Interviewer: The target is the iron-sulfur cluster insertion protein ErpA from an Actinomycetota bacterium: MSETLTHTVDLTEVARDKVRALIEAEANEELRLRIEVKTGGCSGFIYQLFFDEELSESDAVRDFNGVQVVVDMKSVPYLDGASIDYEDTIQKQGFTIDNPNAQSTCACGDSFG

The starting binder is a nanobody, numbered sequentially along its chain: QVQLVESGGGLVQPRGSLRLSCAASGFTVSKVNVSWYRQAPGKEREMVSTIGWLLNEKNYSDSVKGRFTISRDNAKNTVYLHMNSLKPEDTAVYYCNARVGSREPWGQGTQVTVSS

Here is the predicted structure of the unmutated complex.
Amino acid sequence: MSETLTHTVDLTEVARDKVRALIEAEANEELRLRIEVKTGGCSGFIYQLFFDEELSESDAVRDFNGVQVVVDMKSVPYLDGASIDYEDTIQKQGFTIDNPNAQSTCACGDSFG
Amino acid sequence: QVQLVESGGGLVQPRGSLRLSCAASGFTVSKVNVSWYRQAPGKEREMVSTIGWLLNEKNYSDSVKGRFTISRDNAKNTVYLHMNSLKPEDTAVYYCNARVGSREPWGQGTQVTVSS
């Protein structure tokens, strides 16, 4: 391993624990949490968050106590300082993204400009 | 063995409605992100709508926002695109797409034609 790229996206303890539980339920230790930025949505960009088994040379990786978060290098600038959290309330259960780089957020909450 | 199949396209009058289906086999739609794209003749393929799993959110392009709705039926392992208030500009081949681990299956596409 000659070089490991990194990023600044944070994963909260709550989110990390949830990701670990989901990966364990899949019984696949090669799964990593990937976040990507794509064009689309009402504000011009959207997040995509999913599990991925693959890494490429251009991926940046951070480890959170055995849970790895992967960001492709094209997405890294859009996610600088962002945080992945998990909300577990009676009204809402799901991951959320807090991104200080967002200038606006669509009414749906998952796109930014 | 991972496969997506689109259906529900056809010829429809302006201001009409259609429901497109994206049926999945070999994986569960409830655990992946699924997107609809379209491609009109002579144009690039563009994102229309996406439905997420972990973020549990729905997104739409500006050109379809307020007219199209994406939904997921986990029991039928199918994602739908409900298209209302159709315009001639919506004429295209519609594709669904998913990210399944390292694979990114696409359907064969379904033609939607809105006559003017």

Where do they meet?

Designer: Mainly along the target's strands, around Ile46 to Phe51 and Phe95, with charged residues such as Glu26, Glu36 and Glu54 nearby. All the structures and binding changes here come from computer predictions, with nothing measured at the bench.

Interviewer: Take Leu54Gln in the binder's CDR2. The leucine rests against target Leu49, Phe50, Phe51 and Phe95, and shares a backbone hydrogen bond with Phe95. What happens?

Designer: Computed binding goes down, and the mutant has no reliable placement on the target. A polar amide probably suits this greasy patch poorly. The starting design remains the current lead.

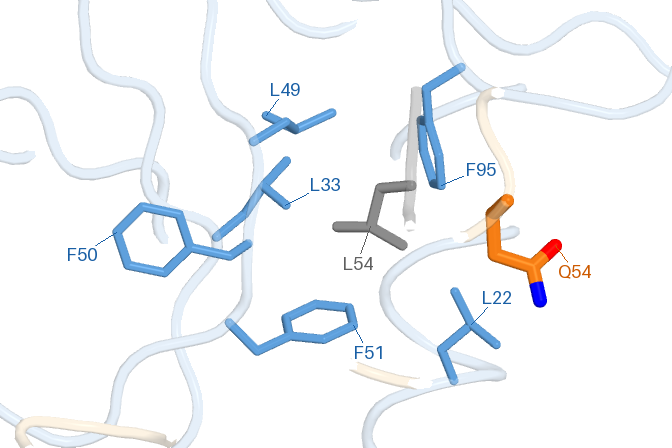
Leu54Gln laid onto the starting pose near target Leu49, Phe51 and Phe95, with the old side chain gray, the new one orange and target residues blue. Each close-up shows one of several predicted models, with close polar atoms joined by dashes; only those that persist from model to model count as bonds in the text.

Interviewer: What about Leu55Phe/Gly101Ser? Leu55, in CDR2, contacts target Tyr47, Leu49, Phe95 and Ile97, while Gly101, in CDR3, grazes target Asp52.

Designer: The pair is expected to hurt, and the binding mode becomes uncertain. A rigid ring may fit badly, or the loop may need glycine's flexibility; the effects cannot be separated.

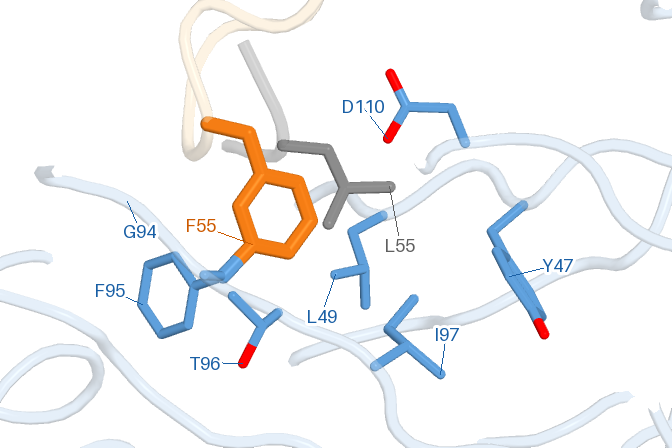
Leu55Phe beside target Tyr47, Leu49, Phe95 and Ile97.

Interviewer: In CDR1, Lys31 forms a salt bridge with target Glu26, and Asn33 hydrogen-bonds to the backbone of target Leu49. How does Lys31Arg/Asn33Asp fare?

Designer: It ranks about level, so the lead stays. Arg31 keeps the bridge, while Asp33 gives up the hydrogen bond and lies against target Gln48. Other contacts appear, including binder Glu57 with target Lys92 and binder Arg99 with Gln48, without a net benefit.

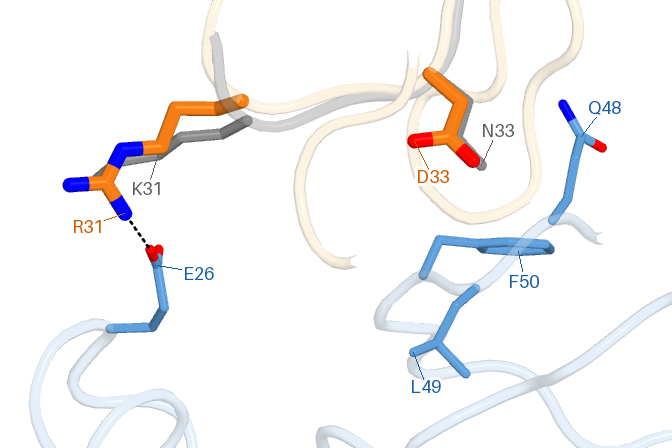
Lys31Arg/Asn33Asp with target Glu26, Gln48 and Leu49.

Interviewer: And Gly52Thr? That CDR2 glycine has no consistent contact with the target.

Designer: Predicted affinity rises, and this becomes the current lead. The threonine makes no consistent contact either, but binder Leu55 gains a backbone hydrogen bond to target Lys92, binder Glu57 a salt bridge to that lysine, and binder Ser102 a backbone hydrogen bond to target Asp52. Threonine allows fewer backbone shapes than glycine, so it may steady the loop.

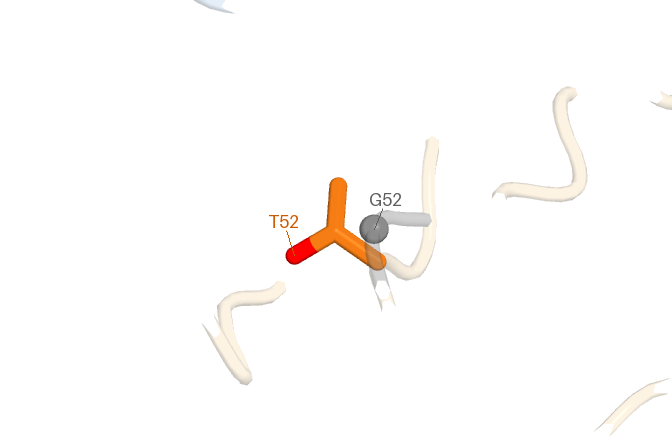
Gly52Thr, with no target residue near enough to be drawn.

Interviewer: On that lead, Leu54Tyr puts an aromatic ring where leucine meets target Leu49 and the phenylalanines. Does it suit them?

Designer: Computed binding goes down sharply, and no dependable pose emerges. Aromatic neighbors do not guarantee room for another ring; tyrosine may be too bulky, or its hydroxyl poorly accommodated.

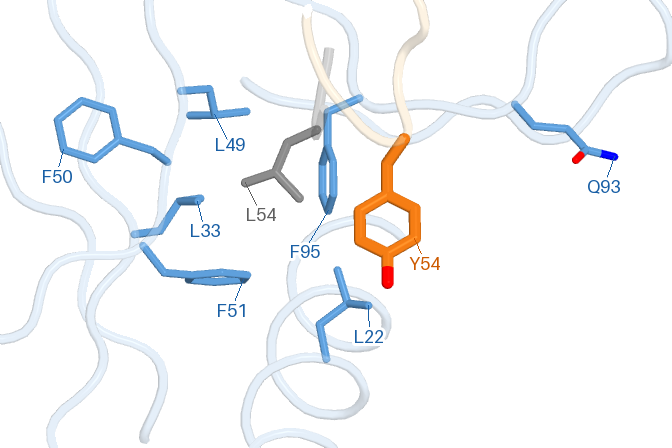
Leu54Tyr laid onto the lead's pose among target Leu49, Phe50, Phe51 and Phe95.

Interviewer: Next door, binder Trp53 leans on target Phe51. What does Trp53Phe do?

Designer: Predicted affinity holds steady. The smaller ring still reaches Phe51, though binder Leu55 loses touch with target Tyr47. Tryptophan seems dispensable, but the lead is unchanged.

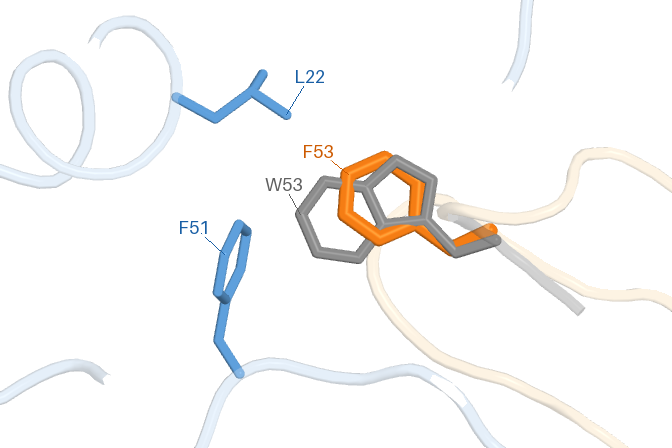
Trp53Phe near target Leu22 and Phe51.

Interviewer: And Trp53Val, which removes the ring facing target Phe51 altogether?

Designer: This also ranks about the same. Valine has no lasting target contact, and binder Ser102 loses its bond to target Asp52. The ring contact apparently contributes little. Trp53 stays.

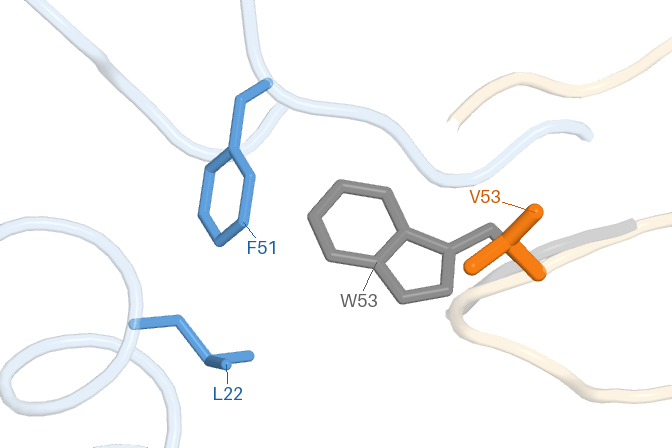
Trp53Val alongside target Leu22 and Phe51.

Interviewer: Leu54Asn offers a side chain close to leucine's size for the patch around target Leu49 and Phe95. What is the result?

Designer: It is expected to reduce affinity greatly, and the complex cannot be modelled with confidence. Together with glutamine and tyrosine, that suggests the patch needs a side chain both nonpolar and modest in size.

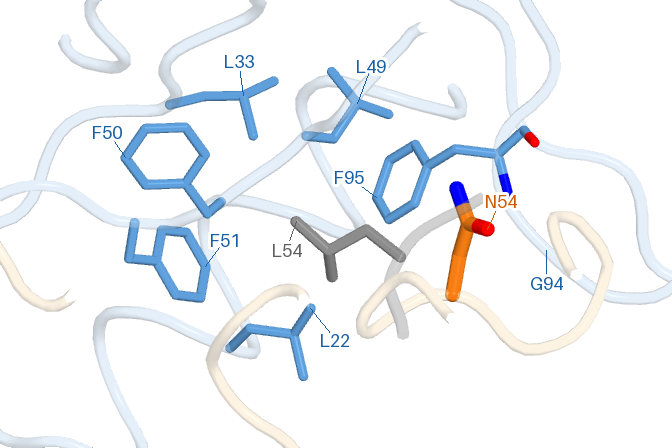
Leu54Asn with target Leu49, Phe50, Phe51 and Phe95.

Interviewer: How about Leu55Ile? The leucine touches target Tyr47, Leu49, Phe95 and Ile97, and its backbone bonds to target Lys92.

Designer: Computed binding is essentially unchanged, and the lead stands. Isoleucine retains Tyr47, Leu49 and the backbone bond but loses Phe95 and Ile97, while binder Ser102 gains a hydrogen bond to target Glu54. This position seems to allow some variety in aliphatic shape.

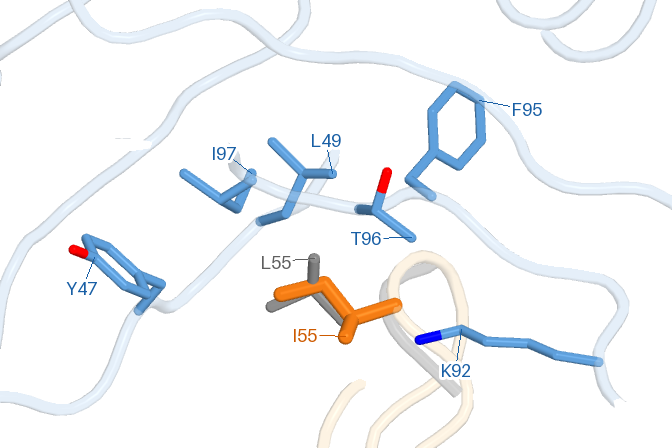
Leu55Ile near target Tyr47, Leu49, Lys92 and Ile97.

Interviewer: Consider Asn33Leu/Trp53Tyr. In the lead, Asn33 hydrogen-bonds to target Gln48 and the Leu49 backbone, and Trp53 meets target Phe51.

Designer: That mutant ranks lower. The pose shifts, binder Leu33 rests on Gln48 without those hydrogen bonds, and Tyr53 still meets Phe51. Since position 53 tolerates other replacements, I suspect the loss of polarity at 33, but neither replacement is isolated.

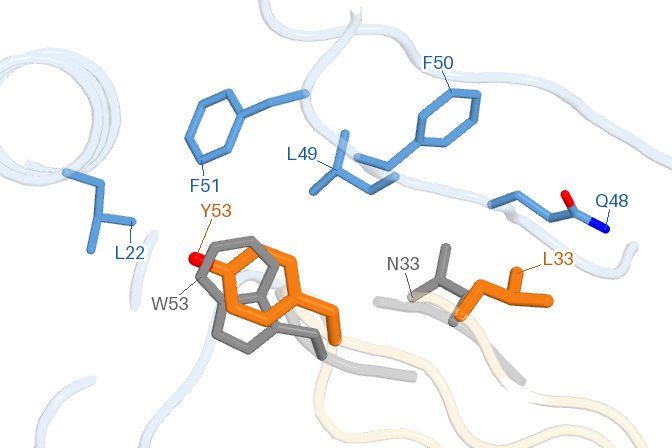
Asn33Leu/Trp53Tyr with target Gln48, Leu49 and Phe51.

Interviewer: Binder Ser35, in CDR1, only brushes target Gln48. What comes of Ser35Asp?

Designer: Predicted affinity falls. The aspartate finds no stable partner on the target, and binder Ser102 loses its bond to target Asp52. Trp53Val loses that bond harmlessly, so the likelier cost is an unpaired charge near the interface.

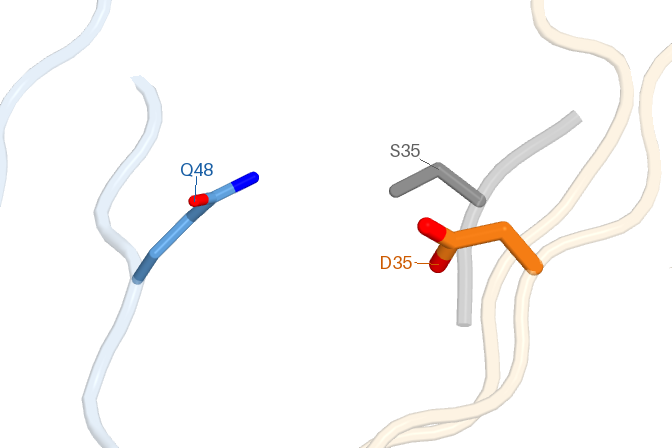
Ser35Asp near target Gln48.

Interviewer: What of Lys31Arg/Asn56Lys? Lys31 pairs with target Glu26, and Asn56, in CDR2, hydrogen-bonds to the backbone of target Gln93.

Designer: Together they are expected to hurt. Both interactions survive, and Lys56 adds contact with target Gln93 and Gly94, though binder Ser102 again loses its bond to target Asp52. The contacts do not clearly explain the drop or assign it to either replacement.

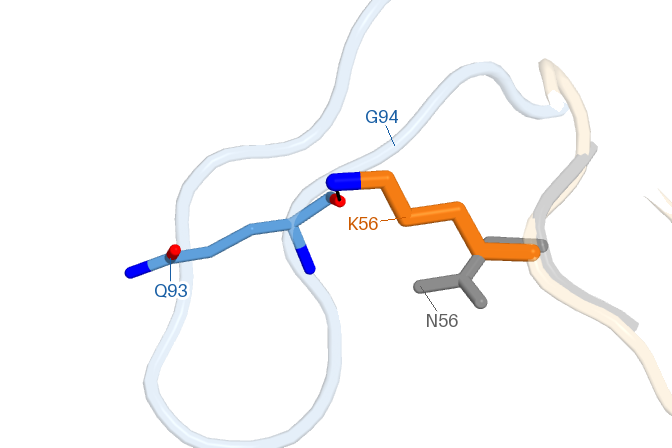
Asn56Lys beside target Gln93 and Gly94.

Interviewer: Now Leu55Met/Glu57Thr, both in CDR2. Leu55 lies on the hydrophobic patch that includes target Leu49 and Ile97, and Glu57 has its salt bridge to target Lys92.

Designer: Computed binding goes up, making this the current lead, with Thr52 retained. Met55 keeps leucine's contacts and also reaches target Asp110. Thr57 trades the salt bridge for a hydrogen bond to Asp110, binder Asn59 bonds to it too, and binder Tyr60 makes a backbone hydrogen bond with target Cys42. A flexible methionine and one less negative charge may let that acidic loop settle against CDR2, though the credit belongs to the pair.

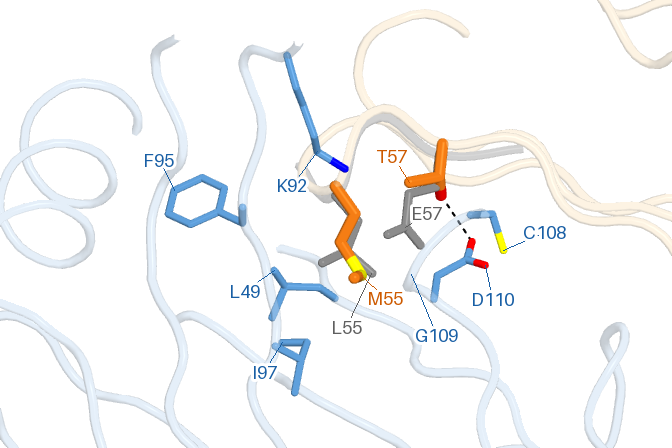
Leu55Met/Glu57Thr with target Leu49, Lys92, Ile97 and Asp110.

Interviewer: In CDR3, Arg99 lies against target Phe50 and forms a salt bridge with target Glu36, close to the positive target residues Arg34 and Lys38. Does Arg99Lys matter?

Designer: The mutant ranks lower than the lead. Lysine still touches Phe50 and sits near Lys38, but the bridge is gone. Charge alone seems insufficient; arginine's reach and broad, flat tip may fit this surface better.

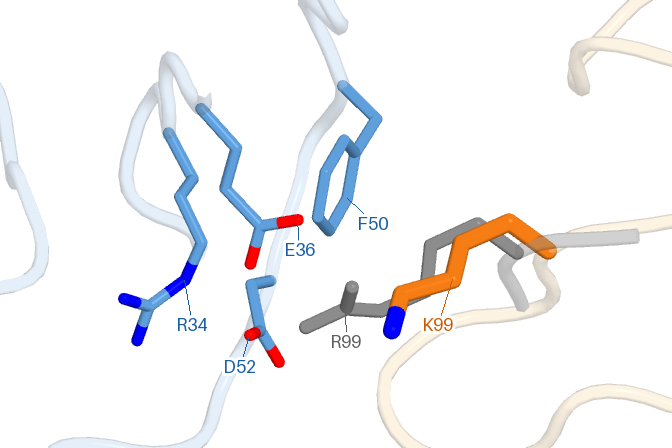
Arg99Lys among target Arg34, Glu36 and Phe50.

Interviewer: Further along CDR3, Ser102 touches target Glu54 and bonds through its backbone to target Asp52. What about Ser102Asp?

Designer: Predicted affinity falls steeply. The backbone bond disappears, and the new carboxylate sits against Glu54. Repulsion in an already acidic spot is the likely cause.

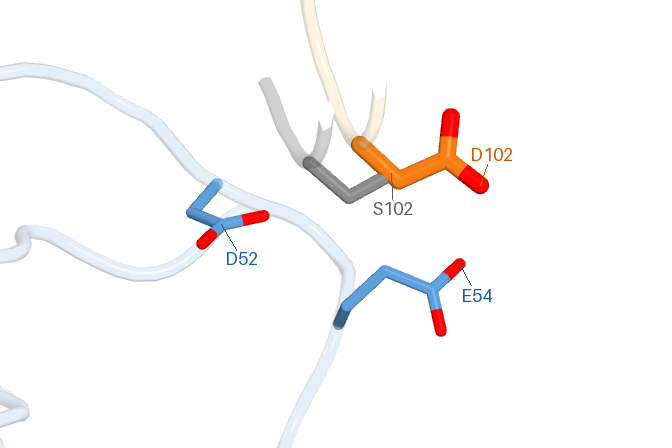
Ser102Asp next to target Asp52 and Glu54.

Interviewer: Glu104, also in the binder's CDR3, makes a salt bridge with target Lys38. How does Glu104Arg do?

Designer: It is expected to reduce affinity. Arginine loses the bridge and only skims target Glu36. Binder Asn59 also loses its packing against target Asp110, and binder Tyr60 its bond to target Cys42. Reversing the charge probably leaves Lys38 without a suitable partner.

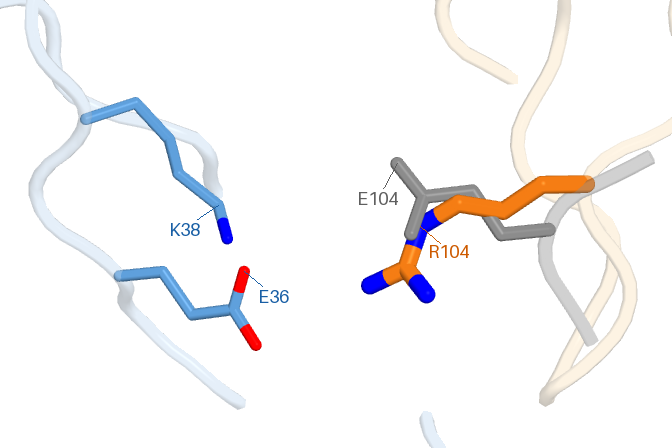
Glu104Arg near target Glu36 and Lys38.

Interviewer: And Glu104Leu, putting a neutral side chain in place of that partner for target Lys38?

Designer: Computed binding goes down here too, with leucine making no persistent contact. Because neutral and positive replacements both cost something, the salt bridge itself probably matters. Glu104 stays.

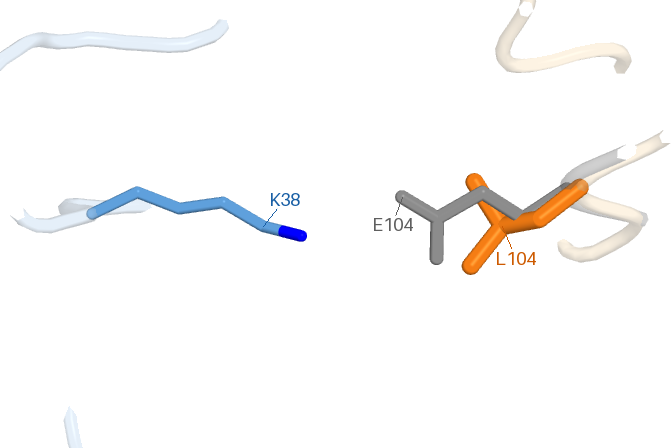
Glu104Leu beside target Lys38.

Interviewer: What does Asn33Asp do alone on the current lead, where the asparagine hydrogen-bonds to the backbone of target Leu49?

Designer: It is expected to enhance affinity, and it is carried forward. Asp33 only lightly touches target Gln48 and Leu49. Binder Arg99 gains contact with Gln48 but loses its bridge to target Glu36, and binder Tyr60 loses its bond to target Cys42. These contacts do not readily explain the gain, and they suggest Arg99 offers more than that bridge. The earlier neutral result came with Lys31Arg on a different background, so context may matter.

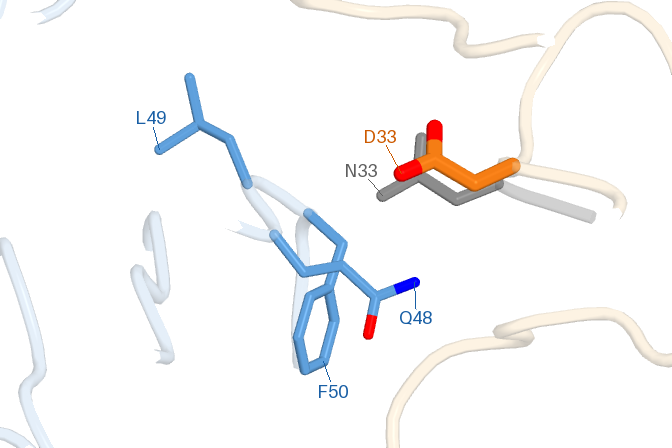
Asn33Asp with target Gln48, Leu49 and Phe50.

Interviewer: Which design is best overall?

Designer: The one carrying Asn33Asp/Gly52Thr/Leu55Met/Glu57Thr. It ranks far higher than the start, and its interface is predicted with confidence. Its sequence is: QVQLVESGGGLVQPRGSLRLSCAASGFTVSKVDVSWYRQAPGKEREMVSTITWLMNTKNYSDSVKGRFTISRDNAKNTVYLHMNSLKPEDTAVYYCNARVGSREPWGQGTQVTVSS

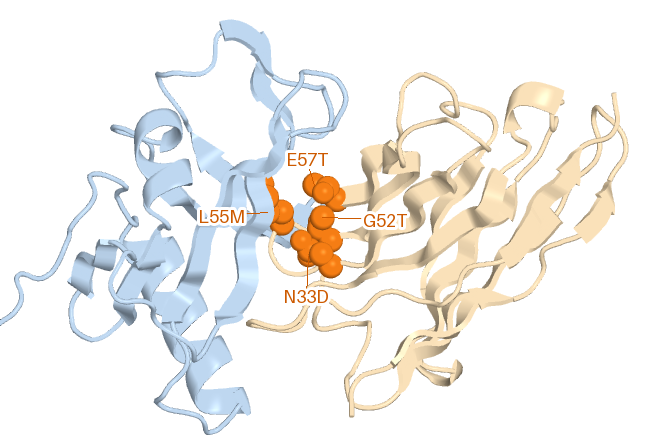
The whole final complex, with the target pale blue, the binder pale orange and side chains that differ from the start as orange spheres.

Interviewer: So what does this target want from a binder?

Designer: The predictions favor a hydrophobic center in CDR2, with leucine at binder position 54 against target Leu49, Phe50, Phe51 and Phe95. Beside it, they favor a nonaromatic hydrophobic residue at 55, best as methionine paired with Thr57, which joins binder Asn59 in hydrogen-bonding to target Asp110. Threonine at binder 52 and aspartate at 33 are favored despite little direct contact, while 53 is tolerant.

Around that center, they favor binder Arg99 against target Gln48 and Phe50, a small neutral residue at 102 beside target Asp52 and Glu54, and an acid at 104 for target Lys38. Binder Lys31 keeps its bridge to target Glu26, though its worth is never isolated. They argue against amides or tyrosine at binder 54, aspartate at 35 or 102, lysine at 99, and removing the negative charge at 104.